The target is the DUF1492 domain-containing protein from Candidatus Pseudoruminococcus, and the binder is a 65-residue minibinder.

Target sequence: MTAKEYLMRIRNLDGFINAKIKEKSELEKQMTCLKSVQFGEKVKTSCSDNAQKTIDKIIDMRNEIDEEIDKLVDLKREVREKINRLSDNRFKSVLIDYYINGMTFDEIAEDIKYSRIHTIRIYGNALDVFEKMILNDIE
Starting binder, the first reference: SEELRMLRFTIARLLMRLGPNSEDGRRAVERIARRMGLDPAEFWREAREVYRRMARARGLLPPAQ

Predicted complex (target, then binder):
């Protein structure tokens, strides 16, 4: 497994969680009319049945999002610990900022006071070193 | 906090969708704090501060479209 494949697990999970949050939010917007009409109890019309199914779906999505966030927290902590094993502070900073903190290369460049081009070079070198460290740790 | 920094975007996304005063938002953020071994009330207060800073910055950003 390459360093990039391993580290991309964070970004993939983060993207999945974001998509779920958006989907839940859009479903909640559909409930705006129903909330303004109903207070305290389920509505008893056929619209009420659809509202209850939508509420149940939203609750399910909340639980799914909670579970995926737990996975993200655990994965970020694991990866942060592995990145912190690197000795070069520039490599650590760039990988942490990019994969753990979700920063763009422009933001990272400003933070570490390098050009964007130099930041990308540091990133590439950091990946190469991290891949060697991962192979040793996996052993 | 370092933990808040690493989760700031997830937290901001949650609070932007749920609202910074939402009980569901508070529940979600405090749940995260407990998983990380942090004081839930303190983490929730910090999370709302992060949200406010990011929302203020995006107050220049959220397009009308």

Every structure and every binding outcome below is computed from models, not measured, so read each one as a prediction.

Trial 1 makes three replacements in the binder's first helix: L7F, R13E and L14Q. In the reference, Leu7 rests against the target's Val73, Arg13 forms a salt bridge with Asp14 and lies along Asn18, and Leu14 sits against Ile21 and Ile69. Predicted binding is much weaker, and the reference stays. Phe7 now leans on Arg77, Gln14 keeps only Ile69, and Glu13 is left near Asp14. Two acids side by side should repel, which may be part of the cost, but the three changes can't be separated.

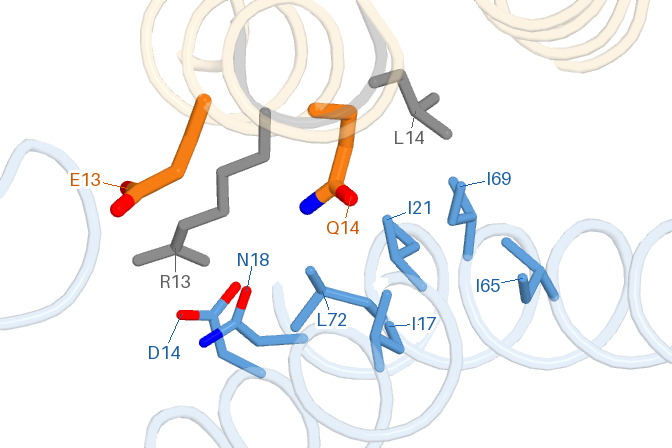
Close-up of R13E and L14Q, with the old side chains gray, the new ones orange and target residues, including Asp14, Asn18, Ile21 and Ile69, blue. In every panel, a dashed line is a polar contact in that particular model; the text goes by what most predictions agree on, which may be fewer bonds.

Trial 2 returns to position 13 with a single replacement, R13F. The arginine it removes is the one paired with the target's Asp14 and resting on Asn18. The modelled interaction gets stronger, and this design becomes the reference. Phe13 gives up the salt bridge and sits against Gly102, in a target loop. A likely reason is that a bulky hydrophobic side chain suits this spot better than a charged one.

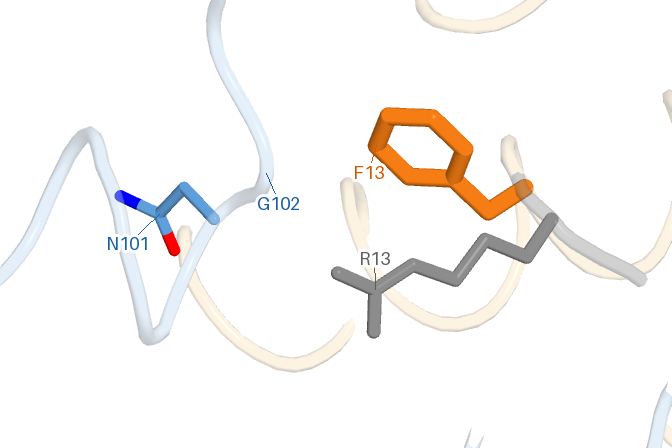
Close-up of R13F beside the target's Asn101 and Gly102, with the old binder laid onto the new pose.

Trial 3 tests R17M, further along the same helix. In the new reference, Arg17 holds a salt bridge with the target's Asp14 and lies against Asn18. Predicted binding is much weaker, so the reference is unchanged. The model can't settle on a reliable placement for this variant, which leaves no new contacts to read. Methionine is long enough but uncharged, so it can't replace the pairing with Asp14, and that is probably what hurts.

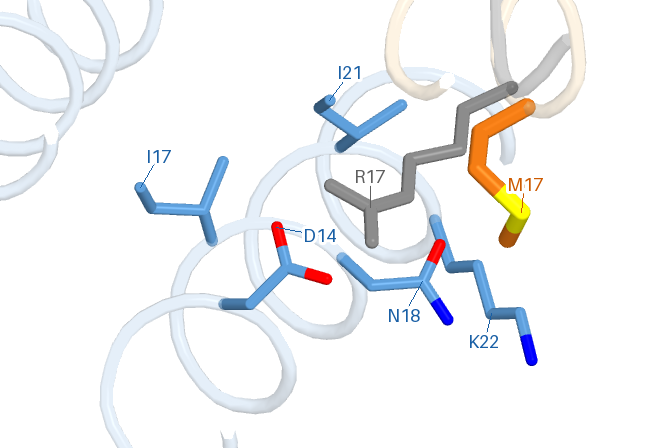
Close-up of R17M near the target's Asp14, Asn18 and Ile21, with the variant laid onto the earlier design's pose.

Trial 4 is F9P, in the middle of helix 1. Phe9 lies against the target's Asn101 and Met103. The modelled interaction gets much weaker, and the reference holds. Pro9 still meets Asn101 but loses Met103. Nearer the start of the helix, Glu2 loses its contacts with Arg80 and Asn84, and Arg5 its salt bridge with Asp111, while Met6 gains contact with Arg80. Proline disrupts helices, which could explain why the damage reaches beyond position 9.

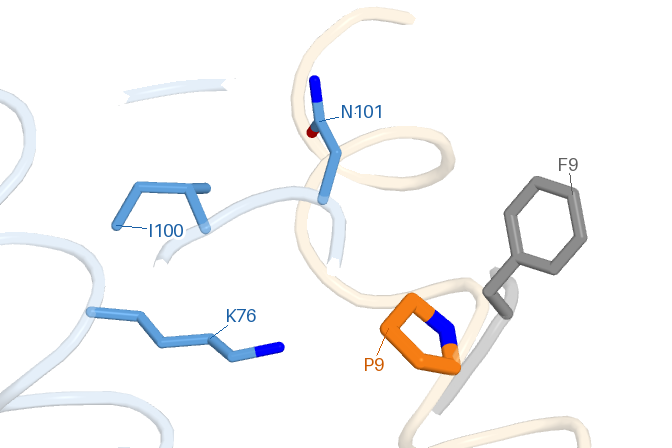
Close-up of F9P by the target's Lys76, Ile100 and Asn101, with the old binder laid onto the new pose.

Trial 5 pairs D24E in helix 2 with A57R in helix 3. The binder's Asp24 forms a salt bridge with the target's Lys24 but also sits near Glu28, a like charge. Ala57 only grazes Glu107. Predicted binding is stronger, and the pair is carried forward. Glu24 keeps the bridge to Lys24, while Arg57 rests on Glu107 and forms salt bridges with Glu110 and Asp111. Some contacts in helix 1 are lost, including Arg5 with Asp111. The larger side chain at 57 reaches target surface that alanine hardly meets, which may help, though the trial can't credit either replacement alone.

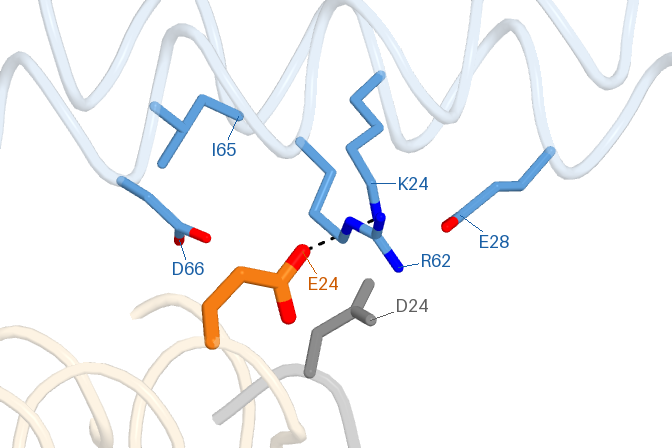
Close-up of D24E near the target's Lys24, Glu28 and Asp66.

Trial 6 combines R5I, M6F and R17L, all in helix 1. In the reference, Arg5 pairs with the target's Asp97, Met6 is packed among Lys76, Arg77, Arg80 and Ile100, and Arg17 keeps its hold on Asp14 and Asn18. Predicted binding is much weaker, and nothing is carried forward. The modelled pose is too uncertain to show new contacts. Losing the charge at 17 is a plausible contributor, since R17M fails alone, but the other two changes can't be cleared.

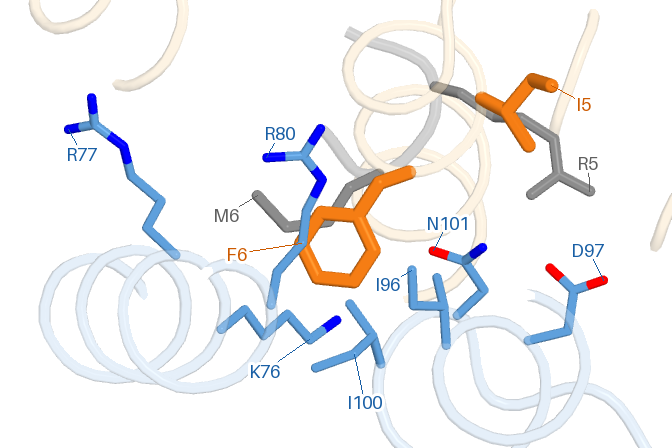
Close-up of R5I and M6F around the target's Lys76, Arg80, Asp97 and Ile100, with the variant laid onto the earlier design's pose.

Trial 7 brings I11G and L18F in helix 1 together with E24K in helix 2. Ile11 has no steady contact with the target, Leu18 sits on Ile21, and the binder's Glu24 is bridged to the target's Lys24. The modelled interaction gets stronger, and all three replacements enter the reference. Phe18 stays on Ile21. The binder's Lys24 now lies near the target's Lys24, a like charge, but forms a salt bridge with Glu28 and rests against it. Elsewhere, Ile32 gains Ile69 and Arg35 gains Asp70, while Glu2 loses its bridge to Arg80. The new pairing with Glu28 may help, but the gain belongs to the set, and Gly11 makes no contact that would explain a benefit.

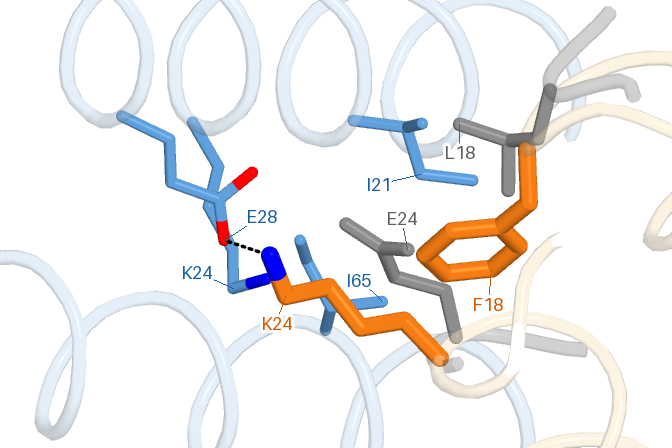
Close-up of L18F and E24K near the target's Ile21, Lys24 and Glu28, with the old binder laid onto the new pose.

Trial 8 tries M6Q with R27K. Met6 sits against the target's Lys76 and Ile100. Arg27, in helix 2, forms a salt bridge with Asp66 and lies along Arg62 despite the like charge. Predicted binding is much weaker, so the reference stands. The binder also settles in a different pose: Gln6 hydrogen-bonds to the target's Lys24 and rests on Ile58 and Ile59, while Lys27 has no steady contact. Polar glutamine is probably a poor stand-in for methionine's hydrophobic contact, although R27K could share the blame.

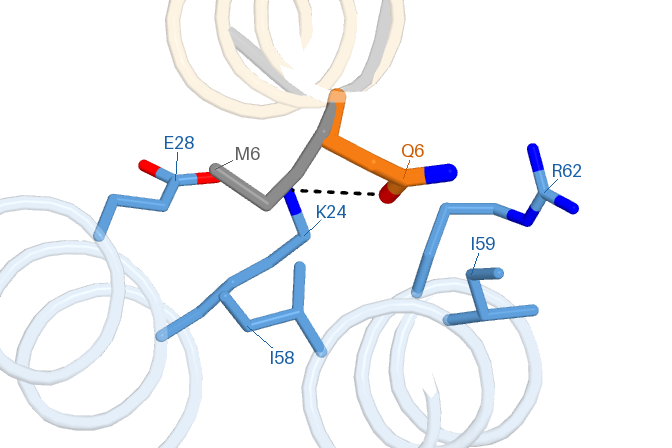
Close-up of M6Q near the target's Lys24, Ile58 and Ile59, with the old binder laid onto the new pose.

Trial 9 repeats R27K, now alongside E2Q and R5I. Glu2 makes only marginal contact with the target's Arg80, Arg5 pairs with Asp97, and Arg27 is placed as before. Predicted binding is essentially unchanged, and the reference is kept. Gln2 hydrogen-bonds to Arg80 and Asn84, Ile5 makes only slight contact with Asn101, and Lys27 again finds nothing steady. The new contacts at 2 may offset the losses. Since R27K is tolerated here, suspicion for trial 8 shifts towards M6Q.

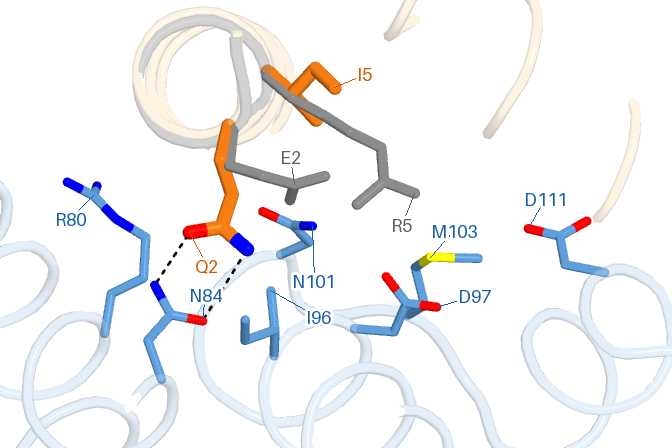
Close-up of E2Q and R5I near the target's Arg80, Asn84, Asp97 and Asn101.

Trial 10 isolates position 5 with R5D, which reverses the charge of the residue bridged to the target's Asp97. The modelled interaction is about as strong as before, and the reference remains. Asp5 has no steady contact, while Glu2 picks up a salt bridge with Arg80. The pairing between Arg5 and Asp97 therefore seems to contribute little to the prediction.

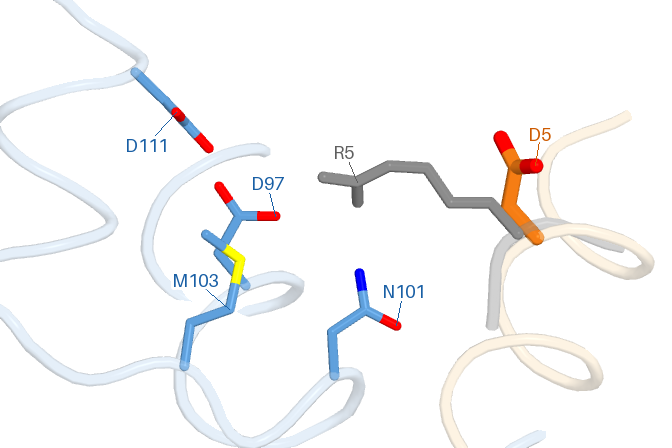
Close-up of R5D near the target's Asp97, Asn101 and Asp111.

Trial 11 shortens the acid at position 2 with E2D. Glu2 only just meets the target's Arg80. Predicted binding shows no real change, so the reference is retained. Asp2 does form a salt bridge with Arg80 and rests against it, as its negative charge allows, yet this extra contact brings no visible gain.

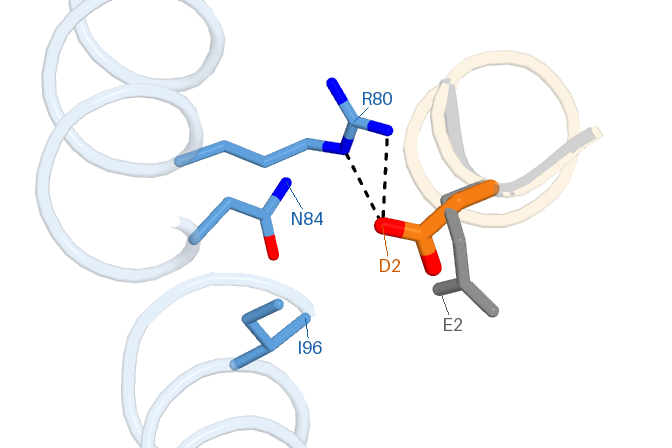
Close-up of E2D near the target's Arg80 and Asn84.

Trial 12 joins F13S and F18N in helix 1 with R58K in helix 3. Phe13 rests on the target's Gly102 and Phe18 on Ile21. The side chain of Arg58 hydrogen-bonds to the backbone of Gly102 and forms a salt bridge with Glu107. Predicted binding is much weaker, and the reference doesn't move. Ser13 has only a faint contact with Asp14, Asn18 still meets Ile21, and Lys58 just reaches Glu107. Small or polar side chains replacing two phenylalanines are a likely cause, but R58K also gives up contacts.

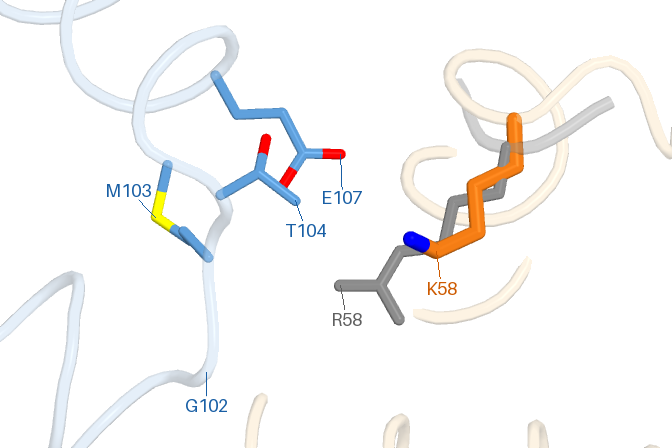
Close-up of R58K near the target's Gly102, Met103 and Glu107.

Trial 13 changes A28V and R35M in helix 2 and R58W in helix 3. Ala28 lightly touches the target's Ile69, Arg35 forms salt bridges with Asp70 and Asp74, and Arg58 holds Gly102 and Glu107. The modelled interaction gets much weaker, leaving the reference as it was. No trustworthy pose emerges. Two arginines paired with target acids vanish at once, which probably matters, though their shares are unknown.

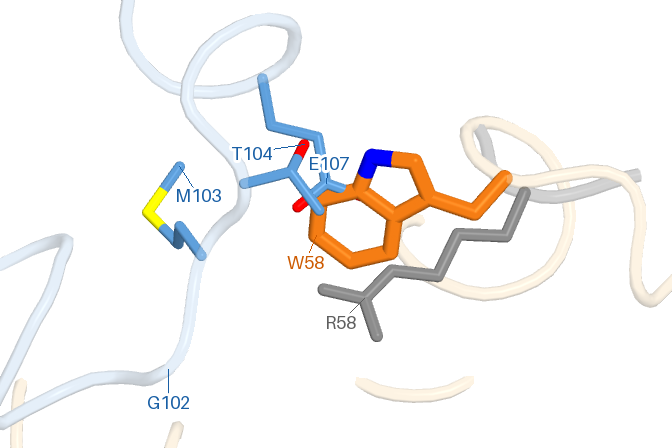
Close-up of R58W near the target's Gly102 and Glu107, with the variant laid onto the earlier design's pose.

Trial 14 is R57N alone. Arg57 lies on the target's Glu107 and bridges to Glu110 and Asp111. Predicted binding holds level, and the reference stays in place. Asn57 keeps Glu107 but loses both salt bridges. Meanwhile Arg5 gains one with Asp111, Leu7 reaches Val73 and Arg17 touches Ile21. These gains may compensate, so a positive charge at 57 doesn't look essential.

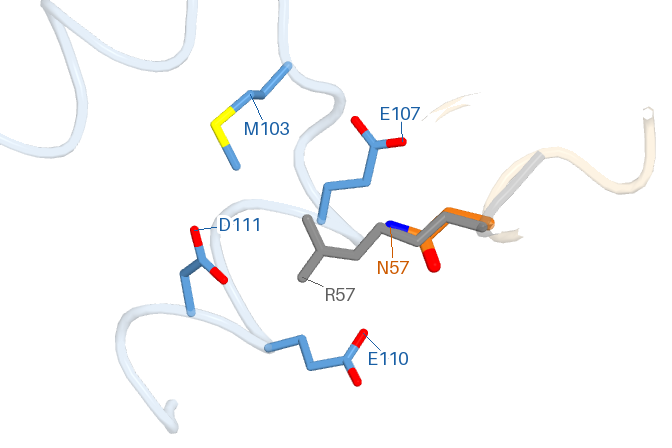
Close-up of R57N near the target's Glu107, Glu110 and Asp111.

Trial 15 combines R17A with F18L. Arg17 is bridged to the target's Asp14 and rests on Asn18, and Phe18 sits on Ile21. Predicted binding is much weaker, and neither change is kept. The model gives no dependable pose. Alanine is too short and has no charge to pair with Asp14, making it the likelier culprit, since leucine already occupied position 18 in earlier references.

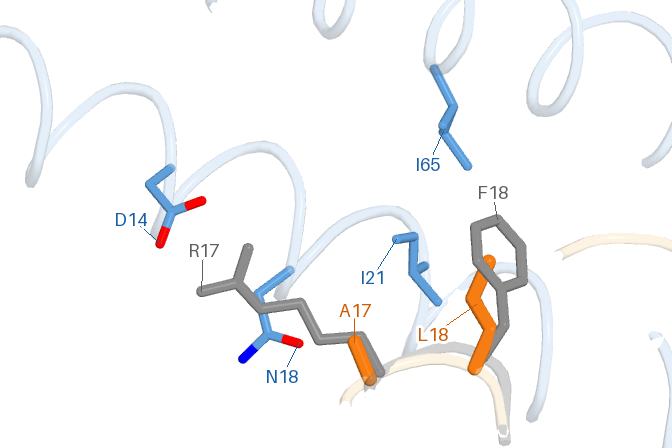
Close-up of R17A and F18L near the target's Asp14, Asn18 and Ile21, with the variant laid onto the earlier design's pose.

Trial 16 tests R17K with R27Y. Arg17 has the same partners as before, and Arg27 has its salt bridge with the target's Asp66 and its contact with Arg62. The modelled interaction is neither clearly stronger nor weaker, and the reference is unchanged. Lys17 keeps both Asp14 and Asn18 and adds Ile21. Tyr27 hydrogen-bonds to Asp66 and rests on it. Lysine preserves the positive charge at 17, which fits the steady result.

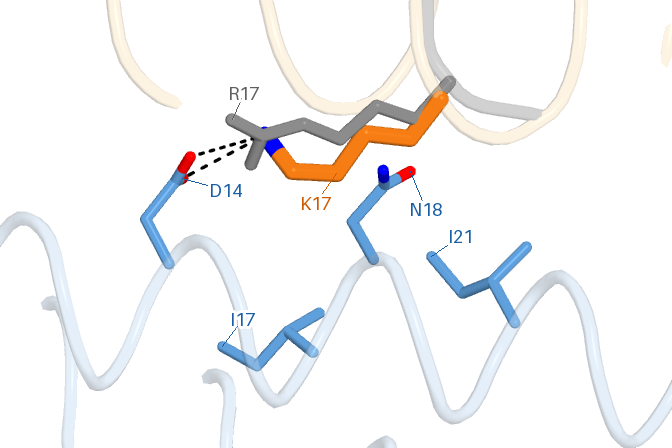
Close-up of R17K near the target's Asp14, Asn18 and Ile21.

Trial 17 puts L14Y and R17P into helix 1. Leu14 sits on the target's Ile69, and Arg17 pairs with Asp14. Predicted binding is much weaker, so the reference survives. Again the model offers no reliable pose. Proline removes the charge and tends to break a helix, either of which could be enough, and the effect of Tyr14 stays hidden.

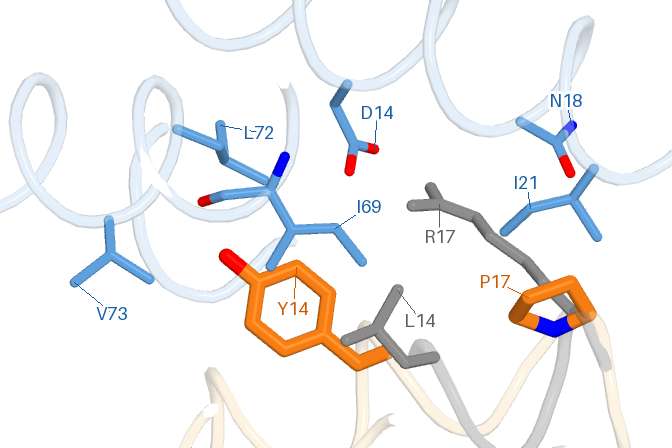
Close-up of L14Y and R17P near the target's Asp14, Ile21 and Ile69, with the variant laid onto the earlier design's pose.

Trial 18 spreads M6E, R35N and R57H over the three helices. Met6 rests on the target's Lys76 and Ile100, Arg35 is bridged to Asp70 and Asp74, and Arg57 to Glu110 and Asp111. The modelled interaction gets much weaker, and the reference carries on. The placement is too uncertain to interpret. Losing methionine's hydrophobic contact and Arg35's charge are both plausible causes, but the trial can't rank them.

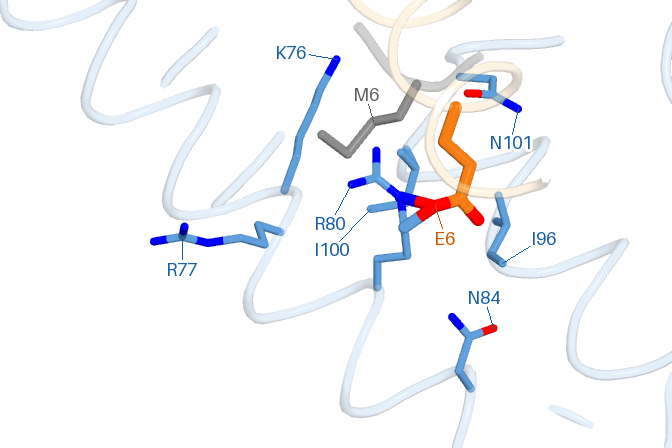
Close-up of M6E near the target's Lys76, Arg77, Arg80 and Ile100.

Trial 19 is F13L, alone. Phe13 rests on the target's Gly102. Predicted binding is about equal, so the reference is not replaced. Leu13 makes only light contact with Lys76, Asn101 and Gly102, while Glu2 gains a salt bridge with Arg80 and Arg57 hydrogen-bonds to the backbone of Glu107. Leucine is also hydrophobic, which may be why it serves as well here.

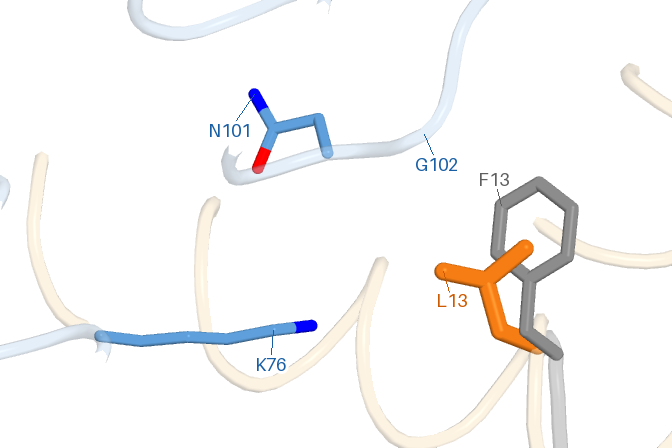
Close-up of F13L near the target's Lys76, Asn101 and Gly102.

The best design overall is therefore the one from trial 7, carrying R13F, A57R, I11G, L18F and, at position 24, lysine in place of the original aspartate. Its predicted binding is much stronger than the starting design's.

Final binder: SEELRMLRFTGAFLLMRFGPNSEKGRRAVERIARRMGLDPAEFWREAREVYRRMARRRGLLPPAQ

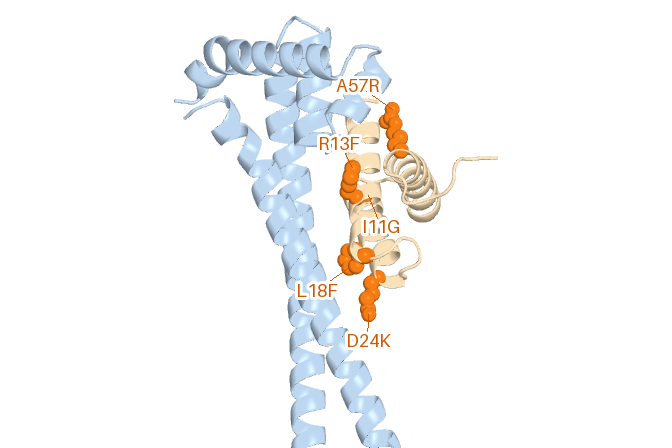
The whole final complex, with the target pale blue, the binder pale orange and the side chains that differ from the start shown as orange spheres.

What do the predictions say this target wants? Above all, a long, positively charged side chain at 17, facing the target's Asp14. Lysine serves there as well as arginine, methionine alone fails, and alanine, leucine and proline appear only in failing combinations. Next comes a hydrophobic stripe along helix 1. Keep Phe9 and avoid proline there. Position 13 favors phenylalanine or leucine. Met6, Leu14 and a hydrophobic residue at 18 look worth keeping, though the evidence against their substitutes comes from combined changes.

On helices 2 and 3, Arg35 and Arg58 face target acids, and every combination that replaces either one fails, so keeping them is the cautious choice. Lysine at 24 can pair with the target's Glu28, but its own share of the gain is untested. Positions 2, 5, 27 and 57 are more forgiving, and are better places to vary the sequence. The predictions warn most clearly against losing the positive charge at 17 and against proline within helix 1, and they show that an added salt bridge at the edge need not improve binding.